The target was a winged helix-turn-helix transcriptional regulator.

Target sequence: MADAEDLDDLHWSIIEELRDGRCTPSYLAEQTGESRQLVSQRLRDLVMAGIVQKVHTGLYELAEDPRDQTDSPA

Starting binder sequence: SRELRERAEELMAELSRLFEAGAPPSVYAGKIRELKRVYRALVAEGIPENRLAQYMFKDFFLDNERAFRAVLSDEEIADIKRRIAAQ

Folding the sequences together gives this model.
């Protein structure tokens, strides 16, 4: 389902949070204002796309940031 | 402490494997009780380094509440719910 070009606003919000470190679905739900259920579905999309990876049960990190090819972190 | 955070993660991983295997409450009850104690200790320490582990527990509890209810009393469940809501 989720190629980078198919990502919605919530997908991108999750990616932005993960740039700062590992996150859990309930933490992301608090930061984005969306339900934990919807956030979990969007995380699944990002994992299937290879953008996010699951570290442990319930813990996620950025595997590859679609925006990062031209913007190096300072 | 790092030891408490690592133990919490270890217990959640072990419990996840047991739940996936269809283990009955008699098999996992001790690990649920230990995880509750470790979570309470992480909260009591009150240090910023514990926040990720506390959120990991929150998600784990919410995903597996049936298993927790099979082992813990209604009062213990309510206490957990109060604590995770306060995070």
């Amino acid at each position: 389902m989720a190629d980078a070009e198919d990502l919605d606003d919530l997908h991108w919000s999750i990616i932005e949070e993960l740039r700062d470190g590992r996150c859990t679905p309930s933490y992301l739900a608090e930061q984005t204002g969306e339900s934990r259920q919807l956030v979990s579905q969007r995380l699944r999309d990002l994992v299937m796309a290879g953008i996010v990876q699951k570290v442990h049960t319930g813990l996620y990190e950025l595997a590859e940031d679609p925006r990062d090819q031209t913007d190096s972190p300072a | 402490s790092r030891e408490l955070r690592e133990r919490a993660e270890e217990l959640m991983a072990e419990l996840s494997r047991l739940f996936e295997a269809g283990a009955p409450p008699s098999v996992y009850a001790g690990k649920i009780r230990e995880l509750k104690r470790v979570y309470r200790a992480l909260v009591a320490e009150g240090i910023p380094e514990n926040r990720l582990a506390q959120y990991m527990f929150k998600d784990f509890f919410l995903d597996n509440e049936r298993a927790f209810r099979a082992v813990l009393s209604d009062e213990e469940i309510a206490d957990i719910k109060r604590r995770i809501a306060a995070q």

All structures and binding effects described here were predicted by computer, and none should be taken as an experimental result.

The first design made two substitutions in the binder's third helix, F60Y and L62M. What they did, in essence, was reduce predicted binding relative to the starting binder, which served as the baseline. Phe60 had only grazed the target's Thr57, while Leu62 had packed against the target's Arg36. Tyrosine added a polar hydroxyl, and methionine replaced a branched side chain with a more flexible one. The variant could not be placed reliably on the target, and either change might have been responsible. Neither was kept.

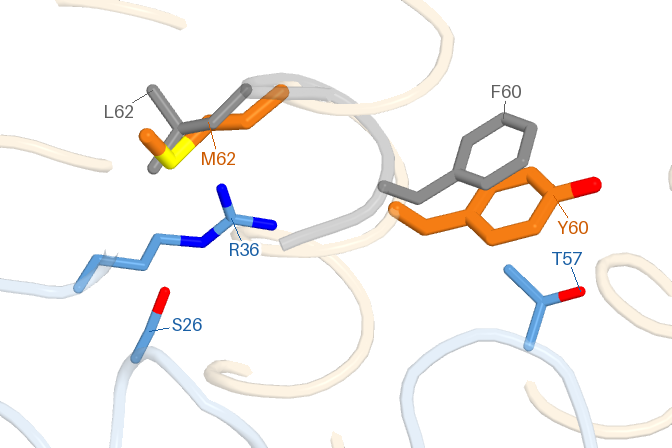
F60Y and L62M are shown near target Ser26, Arg36 and Thr57, with old side chains in gray, new ones in orange and target residues in blue. These views use one predicted model apiece and draw its polar contacts as dashes; a bond that most other predictions lack is treated as absent in the text.

The M56R variant, also changed in the third helix, was predicted to be a far worse binder than the baseline. The binder's Met56 had packed against Thr24 in a target loop and Leu59 in a target strand. With arginine there, no dependable binding geometry emerged. A bulky, charged group was probably a poor match for the leucine and the threonine methyl group, and methionine stayed.

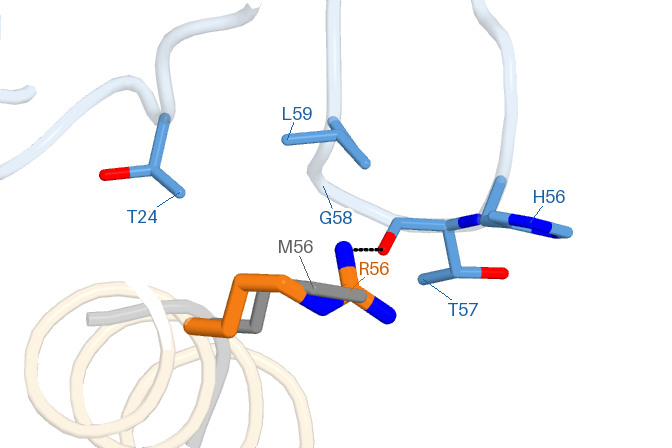
M56R is shown with target Thr24, His56, Thr57 and Leu59.

The binder with L62A came out much weaker than the baseline in the prediction. Leu62 had lain against the target's Arg36, whose side chain offers a stretch of hydrocarbon as well as a charged tip. Alanine was presumably too short to cover that stretch, and the modelled complex became uncertain. Leucine was retained.

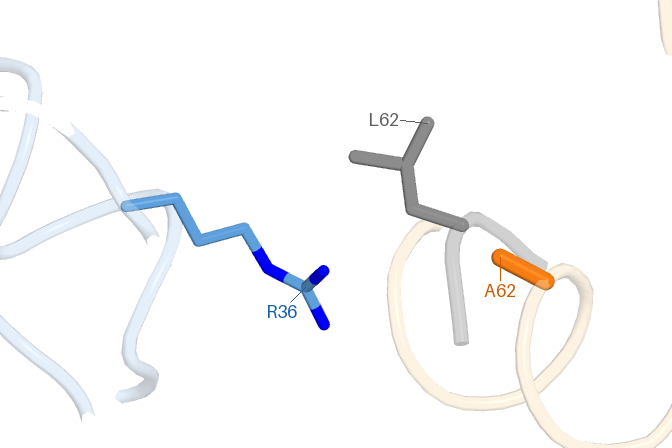
L62A is shown beside target Arg36.

Next came Y55F with D59E, a pair that weakened predicted affinity. In the binder's third helix, Tyr55 had packed against the target's Thr24, Tyr27 and Glu30 and hydrogen-bonded to Glu30. The binder's Asp59 had hydrogen-bonded to Thr24 and Ser26, including the Ser26 backbone, packed against Pro25 and Ser26, and formed a salt bridge with Arg36. The pair removed the tyrosine hydroxyl and lengthened the acid, leaving no trustworthy pose. This design alone could not separate the two effects, and both substitutions were dropped.

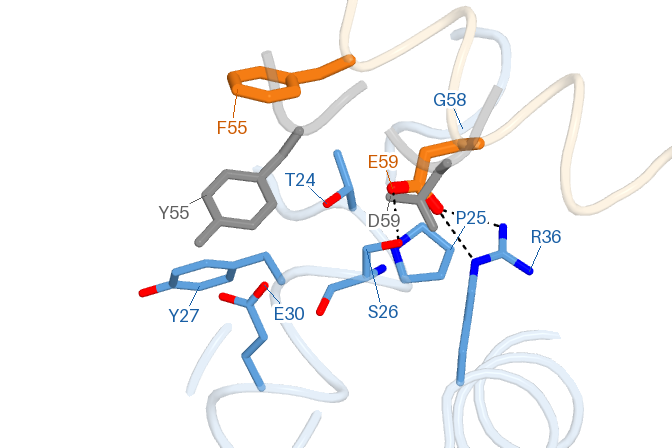
Y55F and D59E are shown with target Thr24, Pro25, Ser26, Tyr27, Glu30 and Arg36.

The effect of K58Y was to cut predicted binding sharply. Lys58, in the binder's third helix, had rested on the target's Ser26 and formed a salt bridge with Glu30. Tyrosine exchanged a slender, positive chain for a broad, neutral ring, and the binder's position on the target was no longer well defined. The ring may have fitted badly beside Ser26, in addition to losing the charge. The baseline stood.

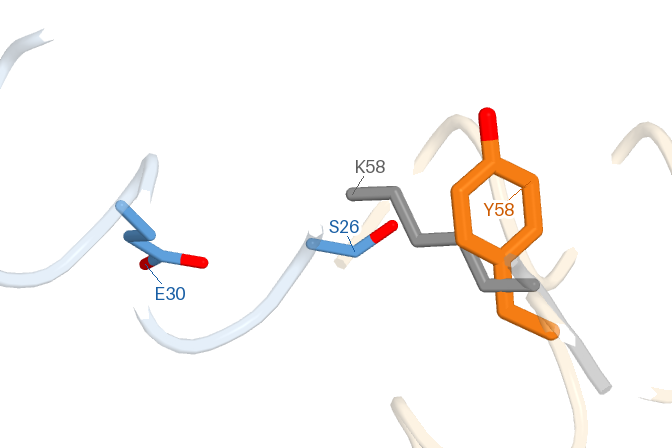
K58Y is shown next to target Ser26 and Glu30.

Tested by itself, the D59E variant was a worse predicted binder than the baseline and was set aside. It gave no convincing complex, although the negative charge was preserved. The binder's Asp59 had reached the target's Thr24, Ser26 and Arg36 at once, so one extra methylene probably pushed the carboxylate out of register. Hydrogen bonds depend on distance and angle, which even a conservative substitution can upset.

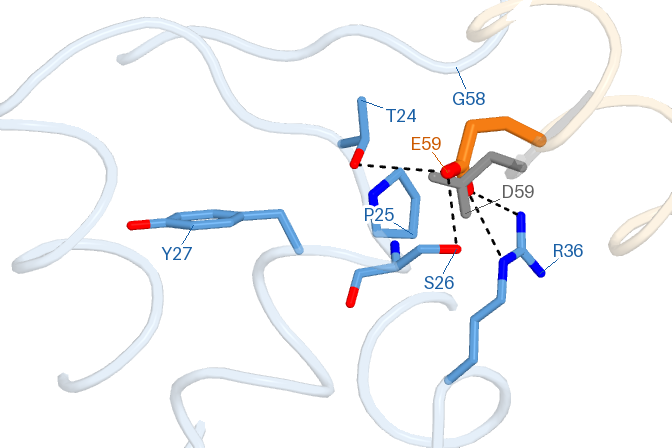
D59E is shown among target Thr24, Pro25, Ser26 and Arg36.

A binder carrying both Y55F and M56E was computed to be far weaker than the baseline. Phenylalanine lacked the hydroxyl with which Tyr55 could bond to the target's Glu30, and glutamate put a charge where Met56 had packed on the target's Thr24 and Leu59. Both were plausible liabilities, but the resulting pose was too uncertain to distinguish them. Neither went forward.

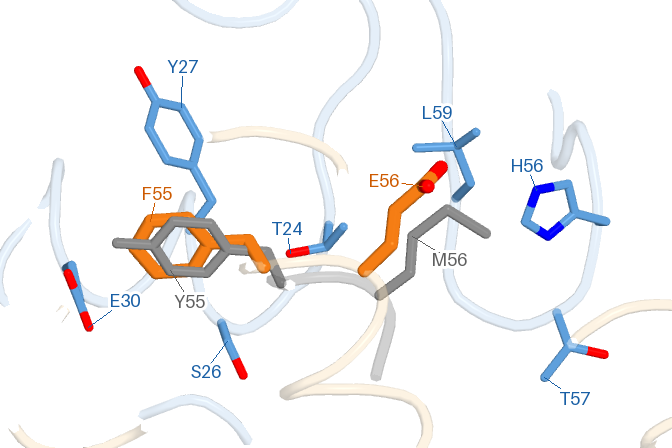
Y55F and M56E are shown with target Thr24, Tyr27, Glu30 and Leu59.

Y55E greatly weakened predicted affinity and was discarded. It removed the ring that had lain against the target's Thr24, Tyr27 and Glu30, and no reliable arrangement of the two proteins was found. It also put an acid in place of a hydrogen-bond donor near Glu30, so charge repulsion may have compounded the loss of packing.

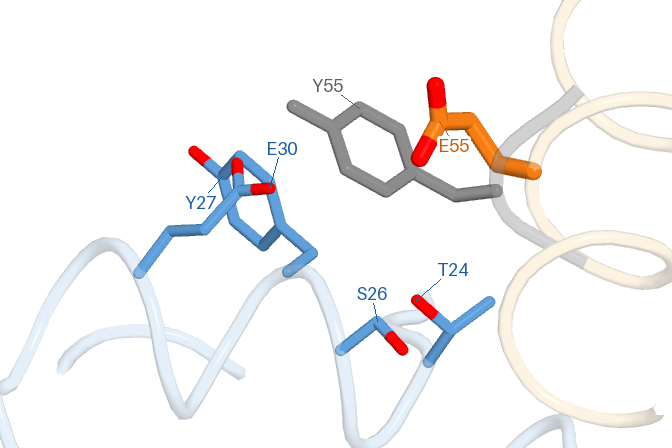
Y55E is shown with target Thr24, Ser26, Tyr27 and Glu30.

What L52F did was lower predicted binding by a wide margin. Leu52, in the binder's third helix, had made a nonpolar contact with the target's Leu59. Phenylalanine was also hydrophobic, yet the variant had no well-supported docking position. Shape seemed to matter here, with a large, flat ring unable to stand in for a branched chain. Leucine remained.

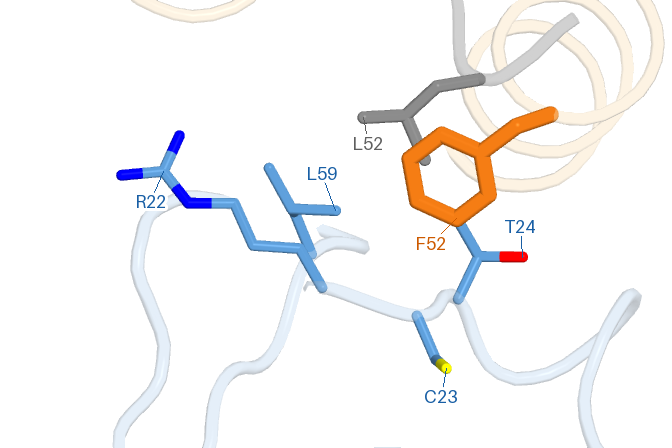
L52F is shown near target Arg22, Cys23, Thr24 and Leu59.

The single M56E variant was predicted to bind less well than the baseline and was not kept. Methionine's packing on the target's Thr24 and Leu59 gave way to an unresolved interface. Since both arginine and glutamate had now done poorly, the site appeared to disfavor charge of either sign. The drop was smaller than with Y55F included, hinting that the tyrosine hydroxyl contributed too.

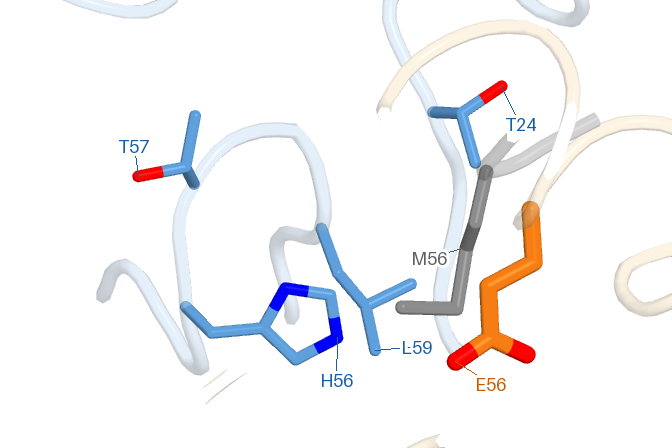
M56E is shown with target Thr24, His56, Thr57 and Leu59.

With D63N, the binder was weaker than the baseline in the model. Asp63, in the third helix, had formed a salt bridge with the target's Arg36. Asparagine had nearly the same size but no charge, and the variant's placement was doubtful. This suggested that the charge itself was useful opposite Arg36, and aspartate stayed.

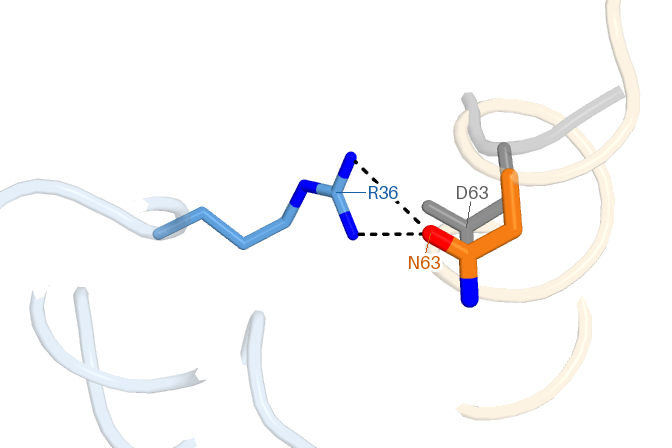
D63N is shown beside target Arg36.

Y55M reduced the computed affinity. Methionine could offer nonpolar surface, but neither the flat ring that had packed on the target's Thr24 and Tyr27 nor the hydroxyl suited to Glu30. No credible pose resulted. The milder penalty than for Y55E was consistent with a site that tolerated a neutral chain better than an acid, though tyrosine outdid both and was retained.

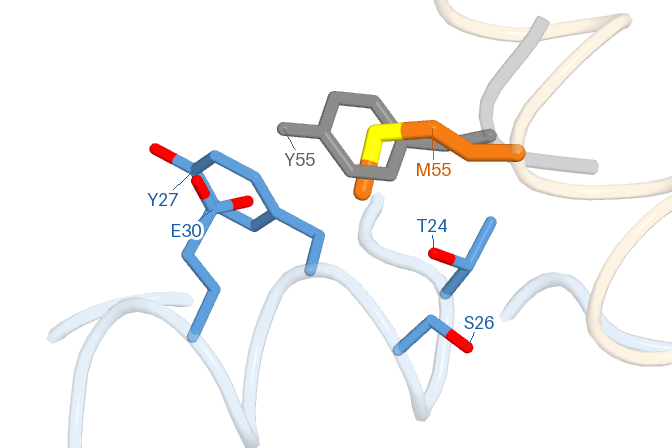
Y55M is shown with target Thr24, Ser26, Tyr27 and Glu30.

A13V, in the binder's first helix, boosted predicted binding. Ala13 had made no consistent contact with the target, whereas Val13 packed against His56 in a target strand. Its extra methyl groups probably filled space that alanine could not reach. The binder's Ser16, which had hydrogen-bonded to the target's Thr57 at the start, also gained packing against it. Meanwhile the salt bridge from Lys58 to the target's Glu30 disappeared, suggesting that it was dispensable and that K58Y had suffered for some further reason. This design became the baseline.

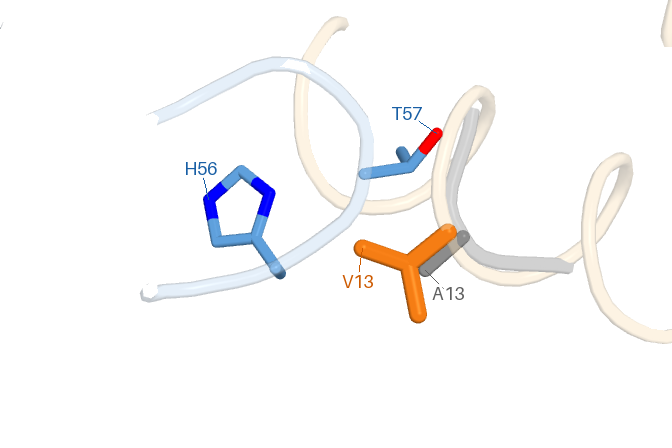
A13V is shown with target His56 and Thr57.

Built on that design, the M56V variant was a much worse predicted binder than the baseline. Valine still packed against the target's Thr24 and Leu59, as methionine had, but the binder's Ser16 lost its packing on Thr57. The shorter, beta-branched side chain may have changed how the binder sat, and valine is also less favorable in a helix. Being nonpolar was apparently not enough at this position, so Met56 stayed.

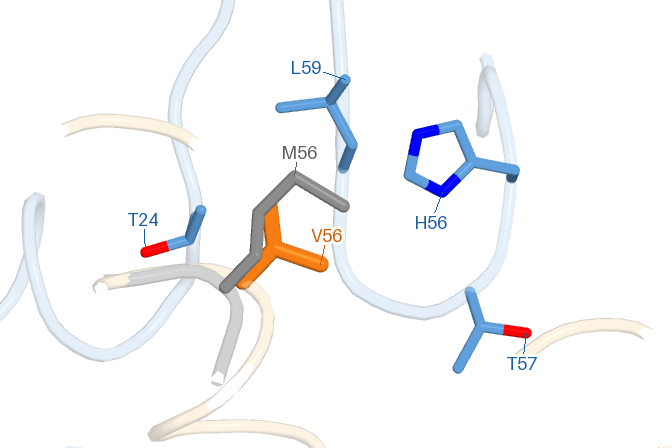
M56V is shown with target Thr24, His56, Thr57 and Leu59.

The binder with A8L in the first helix and A41E in the second was predicted to be stronger than the baseline. Neither position made a steady contact with the target before or after, although the binder's Met12 began to pack on the target's Thr57. An indirect effect on the binder's own helices was possible, but the contacts did not establish the cause or show which substitution mattered. Both joined A13V in the new baseline.

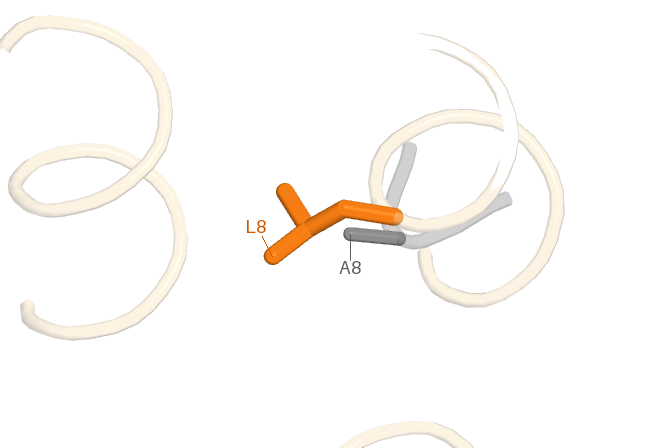
A8L is shown in close-up, with no target residue near enough to be drawn.

D59E, revisited in this background, severely weakened predicted affinity. The binder's Asp59 had kept its bonds to the target's Thr24, Ser26 and Arg36, and here its backbone also hydrogen-bonded to Arg36. Glutamate again left the complex without a dependable geometry. Gains elsewhere had apparently not relaxed the need for the shorter acid, and the substitution was rejected.

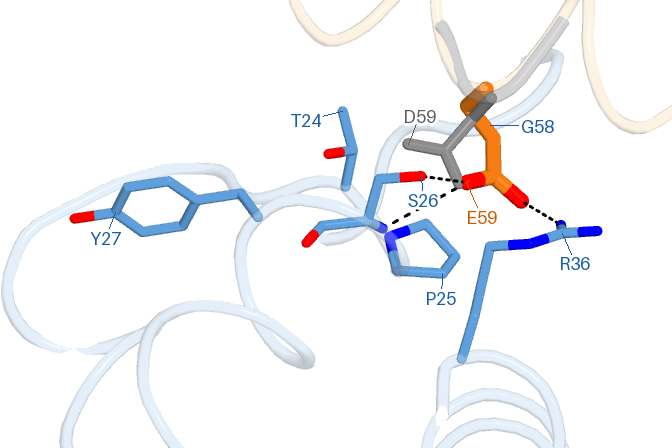
D59E is shown with target Thr24, Pro25, Ser26, Tyr27 and Arg36.

What E9R did was reduce predicted binding substantially. In the baseline, Glu9 of the binder's first helix had both packed against and hydrogen-bonded to the target's His56. Arginine kept the packing but lost the hydrogen bond, and the binder's Leu52 lost a contact with the target's Arg22. A carboxylate can accept a hydrogen bond from histidine while arginine's side chain cannot, which probably explained part of the decline. Glu9 was kept.

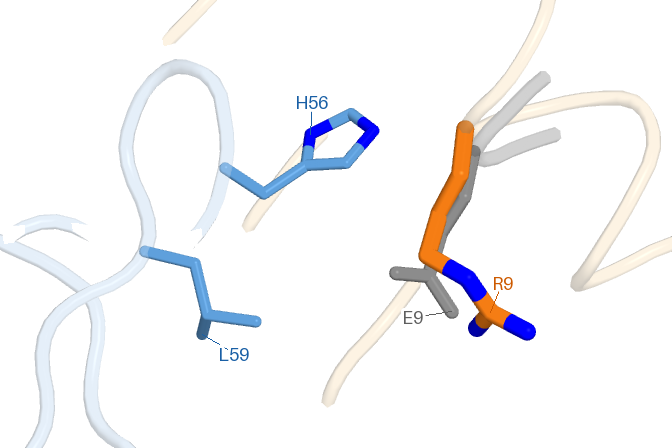
E9R is shown with target His56 and Leu59.

The M12V variant, changed in the first helix, was a better predicted binder than the baseline. Met12 had packed on the target's Thr57, whereas Val12 only brushed it, and the binder's Met56 also stopped packing on the target's Thr24. These losses did not explain the gain, although a compact side chain might have let the neighboring residues settle more comfortably. M12V was carried forward.

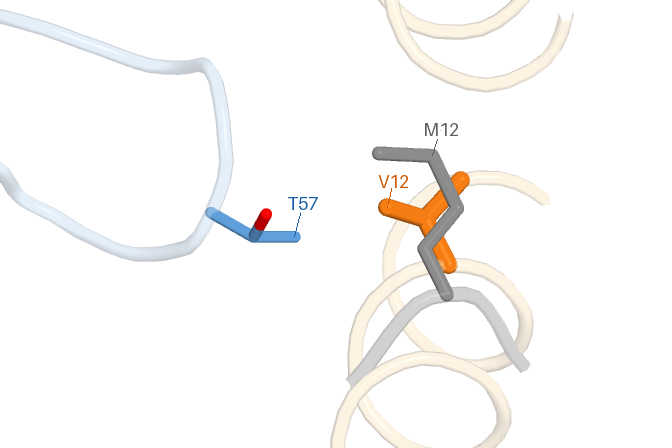
M12V is shown beside target Thr57.

That design, combining A8L, M12V, A13V and A41E, was the best overall. It was predicted to bind far better than the starting binder, with a confidently modelled interface.

Final binder sequence: SRELRERLEELVVELSRLFEAGAPPSVYAGKIRELKRVYRELVAEGIPENRLAQYMFKDFFLDNERAFRAVLSDEEIADIKRRIAAQ

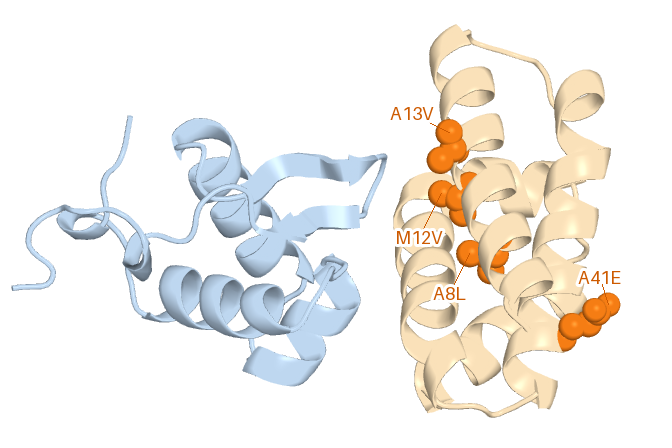
The whole final complex is shown with the target in pale blue, the binder in pale orange and the side chains that differ from the start as orange spheres.

Taken together, the predictions favored leaving the binder's third helix as it began. They favored a short acid at binder position 59 to engage the target's Thr24, Ser26 and Arg36, with Asp63 adding charge and Leu62 adding packing against Arg36. Tyr55 supplied a ring for the target's Thr24 to Tyr27 stretch and a hydrogen bond to Glu30. Leu52 and Met56 provided suitably shaped nonpolar chains against the target's Leu59, with Leu52 also reaching Arg22, and Lys58 lay against Ser26.

In the first helix, the predictions favored a hydrogen-bond acceptor at position 9 and a valine at 13, both against the target's His56, along with Ser16 and a compact Val12 near Thr57. Leu8 and Glu41 were favored only as a pair. Among the binder changes tried, those to avoid were rings at 52 or 58, loss of the ring at 55, a charge or a short branched chain at 56, a longer acid at 59, truncation at 62, a neutral amide at 63 and charge reversal at 9.